A tyrosine stands near one end of an exposed strand in this target, a thioesterase from Hyphomicrobiales, offering a binder both its backbone and its aromatic ring. The starting design was a 75-residue minibinder. Every effect on binding described here came from a calculation on modelled structures, with no experiment behind it.

Target sequence: MAETGRIDISEVQVAYRDIDMHGFLHSHAYLAYAEAALLQFWRHRPRVEDEPLFVVRKVECGYHRGLKLDEIARLTVRIDKIGGRSVGFNVLIEVEKELAADVEMTWMAADPESREPAPLPEEIRDWLYQFLP

Starting binder: GRFRLTVERQRDGVVVLLRDEDSPSRVVIRLRREGSGVRAVWEAFGVLPNSPMQRAARRVHAEYADELLEVARRQ

Computed backbone of the complex, before any changes:
Amino acid sequence: MAETGRIDISEVQVAYRDIDMHGFLHSHAYLAYAEAALLQFWRHRPRVEDEPLFVVRKVECGYHRGLKLDEIARLTVRIDKIGGRSVGFNVLIEVEKELAADVEMTWMAADPESREPAPLPEEIRDWLYQFLP
Amino acid sequence: GRFRLTVERQRDGVVVLLRDEDSPSRVVIRLRREGSGVRAVWEAFGVLPNSPMQRAARRVHAEYADELLEVARRQ
């Protein structure tokens, strides 16, 4: 019953170094913000012995509106899907409930030595399940 | 770096292949205009999160995304 719907929320104040000459956030900063939010979320995962490597398989980004200096971006991390060997993350970047960018990122678990696909550890999968829609 | 970049321009977008010369790591990045915005998809092989290859891919993808957004905003 108490399974899904958890979300991870963080906020980032737009840094002036990331602003282009027209006063909008450079596109590289959107993905950097999303990756930072994802990595911060990931730090809370259960610790497991012999954890596999996680490799990036796919990234999809949609850019919808610019962000300006003084705006605060709200980043929401959710889990899009969980496979036996993969996890799909979703990160939304919003300002005042308006979508600025959407990021999906898929990681694949791999054996550190062989680099072949490896099972997602059960403890991590169970933890991730709470963040499904 | 040791990365090699191949770029193919298209009518409404661009395809970029980013390869590591020292490993089988690679990323294919497809960008296209979508309404007044941009949609980008990359498929990666052998790329670790928060790695030099992922950071390079992010930088390359953003350069072309900014280019496409600049054109869209002028229309």
């Amino acid at each position: 019953m108490a399974e899904t719907g958890r979300i991870d929320i963080s906020e980032v104040q737009v840094a002036y170094r990331d602003i282009d000459m027209h006063g909008f956030l450079h596109s590289h900063a959107y993905l950097a913000y999303a990756e930072a939010a994802l990595l911060q979320f990931w730090r809370h995962r259960p610790r497991v012995e012999d954890e596999p490597l996680f490799v990036v398989r796919k990234v999809e980004c949609g850019y919808h509106r610019g962000l300006k200096l003084d705006e605060i971006a709200r980043l929401t991390v959710r889990i899009d899907k969980i496979g036996g060997r993969s996890v799909g993350f979703n990160v939304l970047i919003e300002v005042e409930k308006e979508l600025a960018a959407d990021v999906e990122m898929t990681w694949m678990a791999a054996d550190p030595e062989s680099r072949e696909p490896a099972p997602l550890p059960e403890e991590i999968r169970d933890w991730l399940y709470q963040f499904l829609p | 770096g040791r990365f090699r970049l191949t770029v193919e321009r298209q009518r409404d977008g661009v395809v970029v292949l980013l390869r590591d010369e020292d490993s089988p790591s690679r990323v294919v990045i497809r960008l296209r205009r979508e309404g007044s915005g941009v949609r980008a998809v990359w498929e990666a092989f052998g790329v670790l999160p928060n790695s030099p290859m992922q950071r390079a891919a992010r930088r390359v993808h953003a350069e072309y995304a900014d280019e496409l957004l600049e054109v869209a905003r002028r229309q």

The binder's fourth strand and the following loop paired with the target strand running from V56 to that tyrosine, Y63. The binder's first helix lay against target S27, H28, L31, A32 and E35. All substitutions were in the binder, and each mutant was compared with the working design, the best so far.

## Mutant 1: A40V

A40V left predicted affinity about the same. Valine kept the strand's backbone hydrogen bond to target C61 and added contact with Y63. Binder W42 and A44 lost their packing against target L31 and R57, perhaps offsetting that gain.

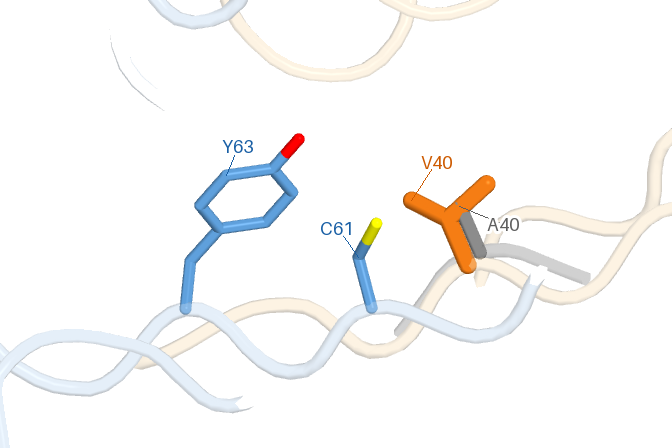
A40V beside target C61 and Y63, with the old side chain gray, the new one orange and target residues blue. These views use one predicted model apiece and draw its polar contacts as dashes; some don't hold up in repeat predictions, and the text doesn't count them.

## Mutant 2: G37L

G37L was predicted to weaken binding. The strand glycine had only grazed target Y63, whereas leucine rested against H64. However, binder R39 lost its salt bridge to target D102 and its contact with C61, and W42 left L31, suggesting that the added bulk disturbed the strand's fit.

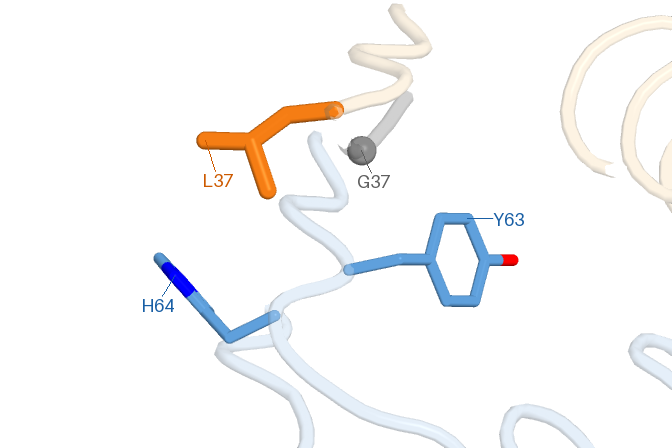
G37L with target Y63 and H64.

## Mutant 3: D66P

With D66P, predicted binding hardly changed. The helix aspartate had hydrogen-bonded to the side chain and backbone of target S27, which proline merely brushed. New packing of binder L69 against target S27 and Y63, and of binder R73 against F24, may have compensated.

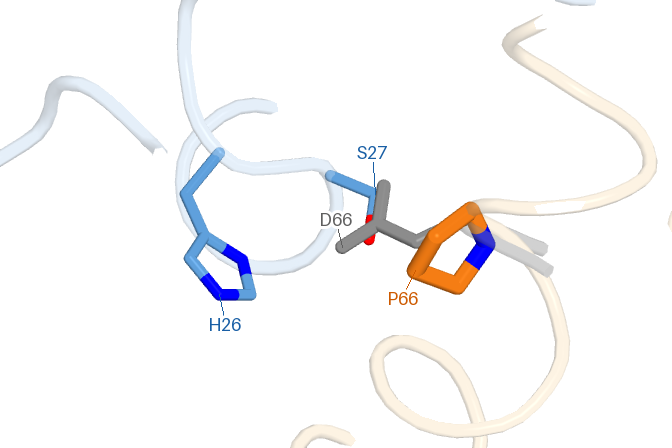
D66P near target H26 and S27.

## Mutant 4: L48K+H61M

Predicted affinity decreased with L48K+H61M. Loop residue L48 had rested on target L53, while helix residue H61 had contacted target L31, C61 and Y63 and hydrogen-bonded to the tyrosine. Methionine is poorly suited to that bond, and lysine put a charge beside a hydrophobic partner. Either could have mattered, but the mutant could not be placed reliably.

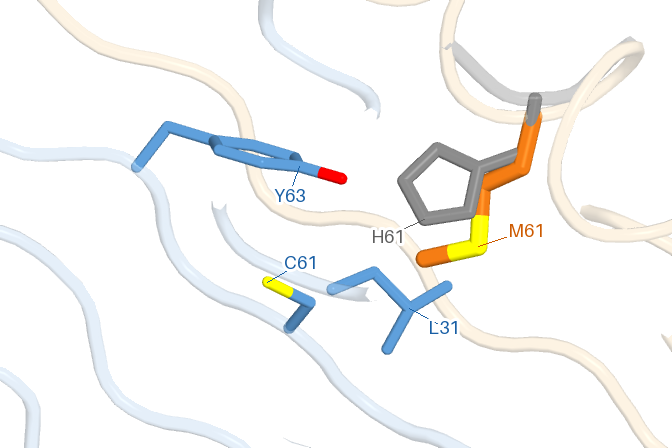
H61M with target L31, C61 and Y63.

## Mutant 5: D66A

D66A was predicted to weaken binding. Alanine cannot make the aspartate's side-chain hydrogen bonds to target S27. Proline could not either, so the difference may have lain in its compensating contacts, though this mutant's pose was too uncertain to tell.

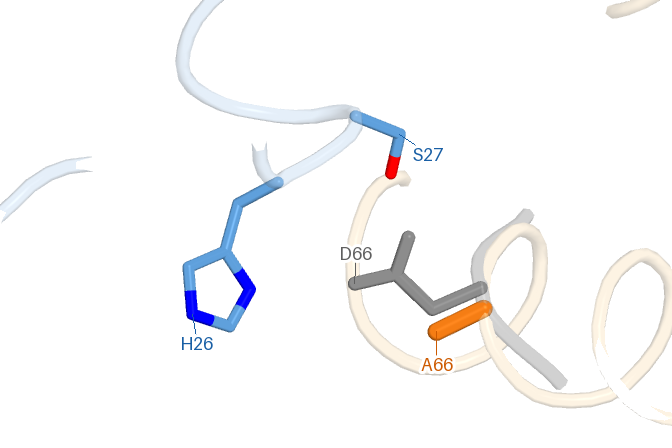
D66A near target H26 and S27.

## Mutant 6: H61M+A65Y

H61M+A65Y caused a large decrease in predicted affinity. It removed the histidine that bonded to target Y63 and placed a bulky ring one helical turn away, where alanine had just reached S27 and Y63. Crowding was plausible, but no dependable pose emerged and neither substitution was tested alone.

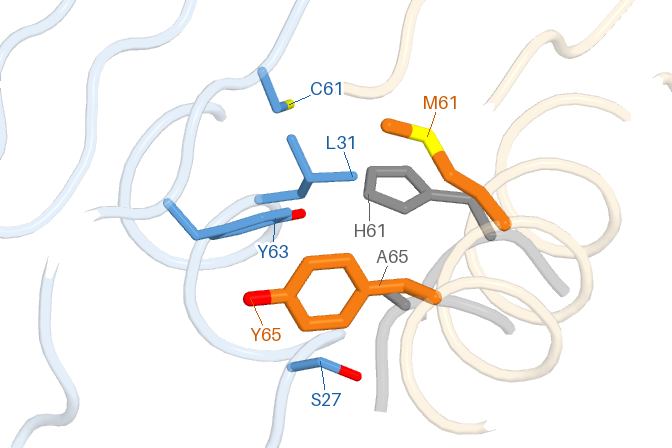
H61M+A65Y with target S27, L31, C61 and Y63.

## Mutant 7: A65H

A65H made little difference to predicted binding. Histidine lay more fully against target S27 and Y63 than alanine had, while binder V38 and R39 lost packing against Y63 and C61. The position could therefore hold a ring, apparently by trading contacts.

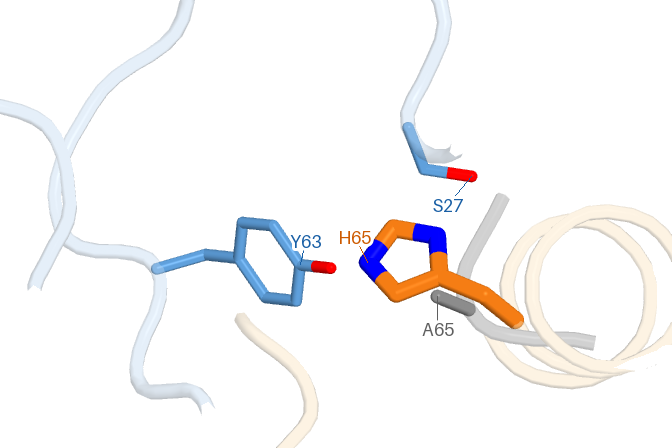
A65H with target S27 and Y63.

## Mutant 8: L48Q+D66H

Predicted affinity held roughly steady with L48Q+D66H. Glutamine only skimmed target L53 through V56, and histidine gave up the bonds to target S27 for faint contact with D20 and H22. Binder P49 also left target F54. The contacts did not explain why these losses were tolerated.

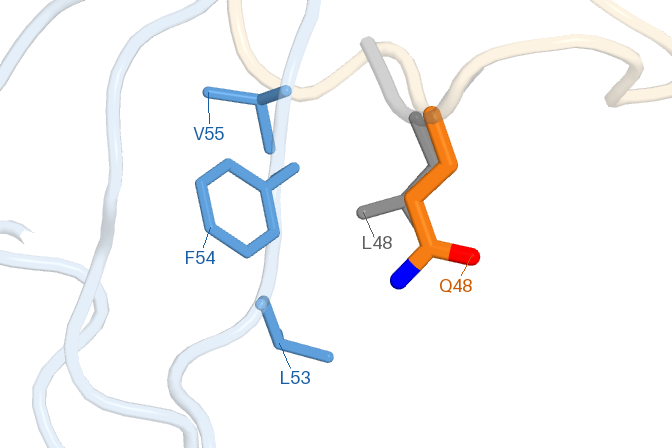
L48Q with target L53, F54 and V55.

## Mutant 9: R39K+Q54R

R39K+Q54R was predicted to weaken binding greatly. Strand residue R39 had formed salt bridges with target E60 and D102, and helix residue Q54 had hydrogen-bonded to target E35. Lysine may span neighbouring carboxylates less well than arginine, and the new arginine may have crowded binder R58. With no trustworthy pose, both ideas remained conjecture.

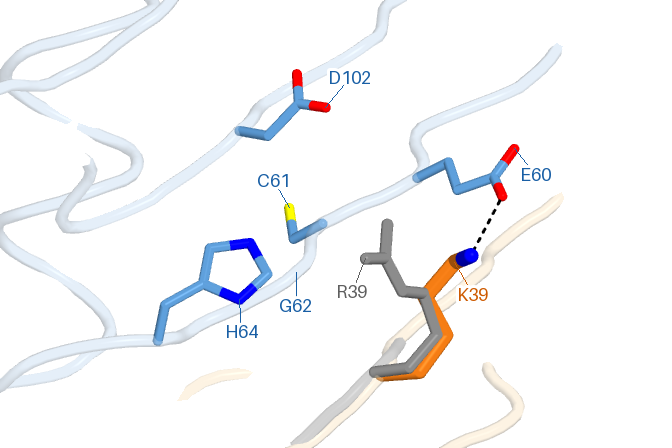
R39K with target E60, C61, G62, H64 and D102.

## Mutant 10: R73K

R73K increased predicted affinity. Near the end of the binder helix, arginine had made only glancing contact with target D20. Lysine formed a salt bridge with it and lay against H22. Since the charge was unchanged, better geometry was the likely reason. This mutant became the working design.

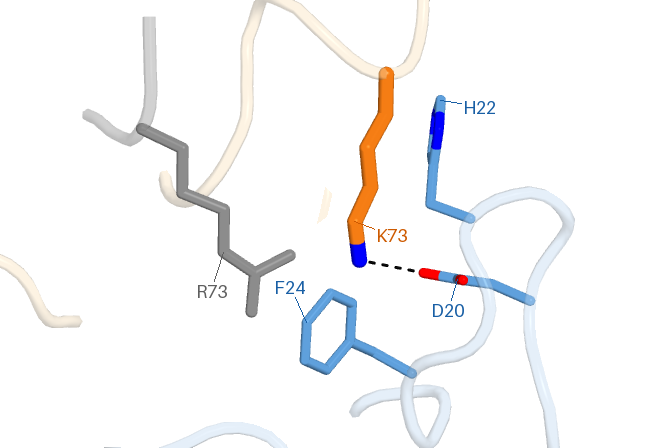
R73K with target D20, H22 and F24, the old binder superimposed on the new pose.

## Mutant 11: F45D+H61N

F45D+H61N was predicted to strengthen binding. The strand phenylalanine had scarcely reached target V56, whereas aspartate formed a salt bridge with R57. In the helix, asparagine gave up packing against target Y63 but preserved the hydrogen bond to it and the contact with L31. Their separate contributions were unknown, and both were carried forward.

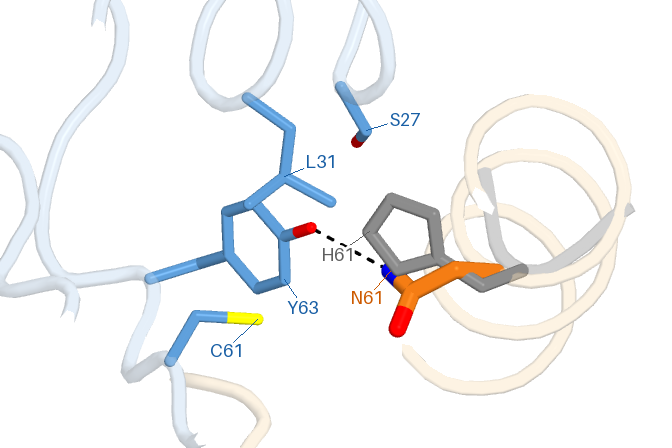
H61N with target S27, L31, C61 and Y63.

## Mutant 12: T6E

Predicted affinity increased with T6E. This position, on the binder's first strand, had no persistent target contact before or after, so the contacts offered no explanation. The glutamate joined the working design.

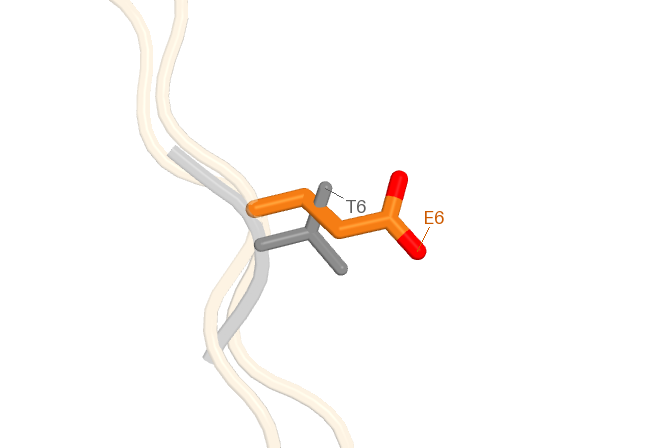
T6E, with no target residue near enough to be drawn.

## Mutant 13: D66N+L69Y

Predicted affinity fell steeply with D66N+L69Y. Asparagine hydrogen-bonded to target H26 in place of S27, and tyrosine lost the leucine's light contact with S27. Binder E70 came close to target D20, pairing like charges, and binder R58 left H28. Together these shifts suggested a less well seated helix.

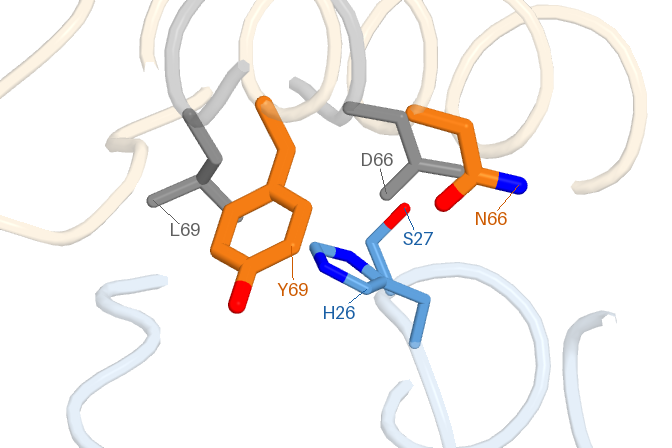
D66N+L69Y near target H26 and S27.

## Mutant 14: V47A+R58L

V47A+R58L was predicted to weaken binding. Loop residue V47 lost its backbone hydrogen bond and packing with target V56. Helix residue R58 had stretched across target H28, L31 and A32 to a salt bridge with E35, while leucine contacted only V59. The pose shifted, and a new salt bridge from binder E43 to target R57 evidently did not make up the loss.

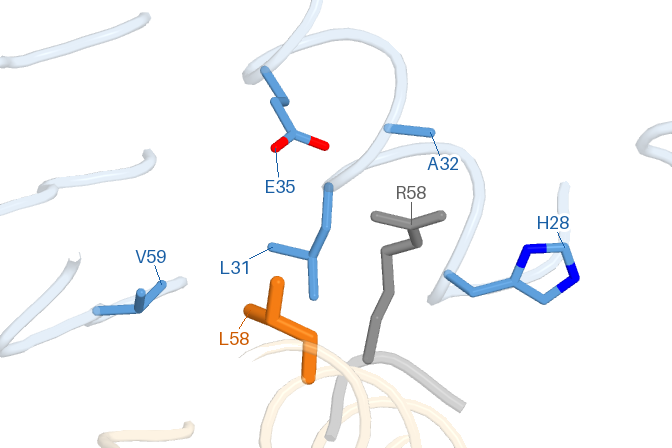
R58L with target H28, L31, A32, E35 and V59.

## Mutant 15: L48E+R58A

A large drop in predicted affinity followed L48E+R58A. Glutamate still touched target L53, but alanine retained only L31 of the arginine's partners. Losing the bridge to target E35 was a plausible cause, as in the previous mutant, although a charge beside L53 may also have been costly.

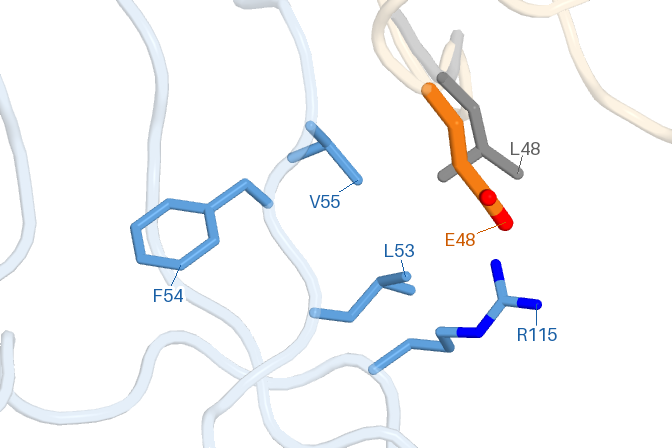
L48E with target L53, F54, V55 and R115.

## Mutant 16: D66S

D66S decreased predicted affinity. Serine, shorter than aspartate, lost the hydrogen bond to target S27 and found no steady partner. As with the proline mutant, that bond was gone, but here no new contacts appeared that might have compensated.

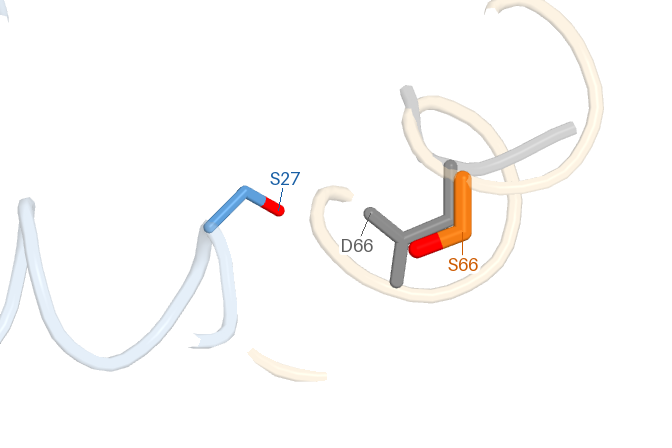
D66S with target S27.

## Mutant 17: A62N+L69M

A62N+L69M was predicted to weaken binding. In the helix, asparagine kept alanine's contacts with target S27 and H28, and methionine grazed Y63 instead of S27. Binder D66 and K73 regained polar contacts, but binder L48, N50 and R58 lost packing against target L53, L39 and H28. The larger residue at 62 may have nudged the helix, though it was not tested alone.

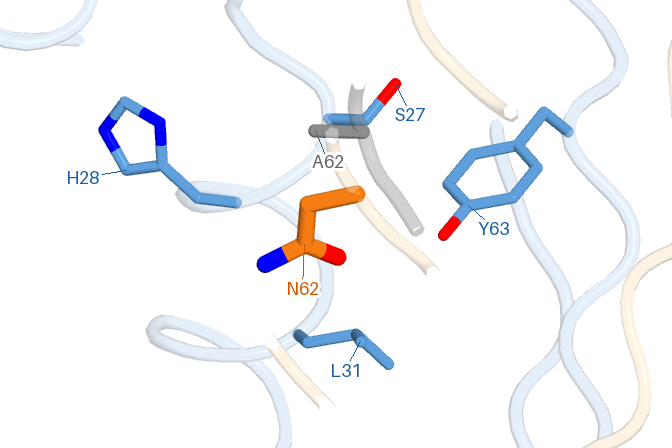
A62N with target S27, H28, L31 and Y63.

## What the target wants

The best design was mutant 12, carrying T6E+F45D+H61N+R73K, with a confidently modelled interface and much higher predicted affinity than the start.

Final binder: GRFRLEVERQRDGVVVLLRDEDSPSRVVIRLRREGSGVRAVWEADGVLPNSPMQRAARRVNAEYADELLEVAKRQ

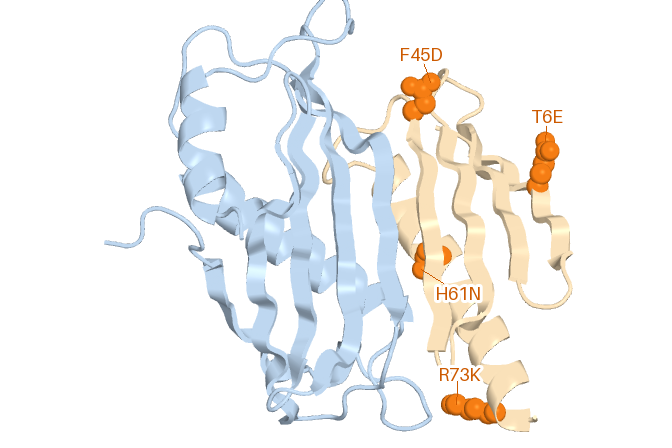
The final complex, with the target pale blue, the binder pale orange and side chains that differ from the start as orange spheres.

The predictions favored a binder that extended the target's sheet. Binder V38, A40, W42, A44 and V47 made backbone hydrogen bonds to target Y63, C61, V59, R57 and V56. Hydrophobic side chains accompanied them: binder W42 against target L31 and V59, L48 against L53, and P49 against F54, V56 and W107.

Among polar residues, the models favored binder R39 facing target E60 and D102, binder Q54 and R58 facing E35, and a hydrogen-bonding side chain at binder 61 for Y63. Most of this support came from paired substitutions. Aspartate at binder 66, bonded to target S27, was never bettered, though not every replacement was costly. K73 and D45 offered complementary charges at the margins, but their salt bridges were absent from the final model and deserved less weight.

The predictions argued against leucine at binder 37 and alanine or serine at 66. Less directly, they disfavored methionine at 61, a charge at 48, asparagine at 62 and removal of either interface arginine. A new contact was no guarantee of higher predicted affinity, since it often came with losses elsewhere.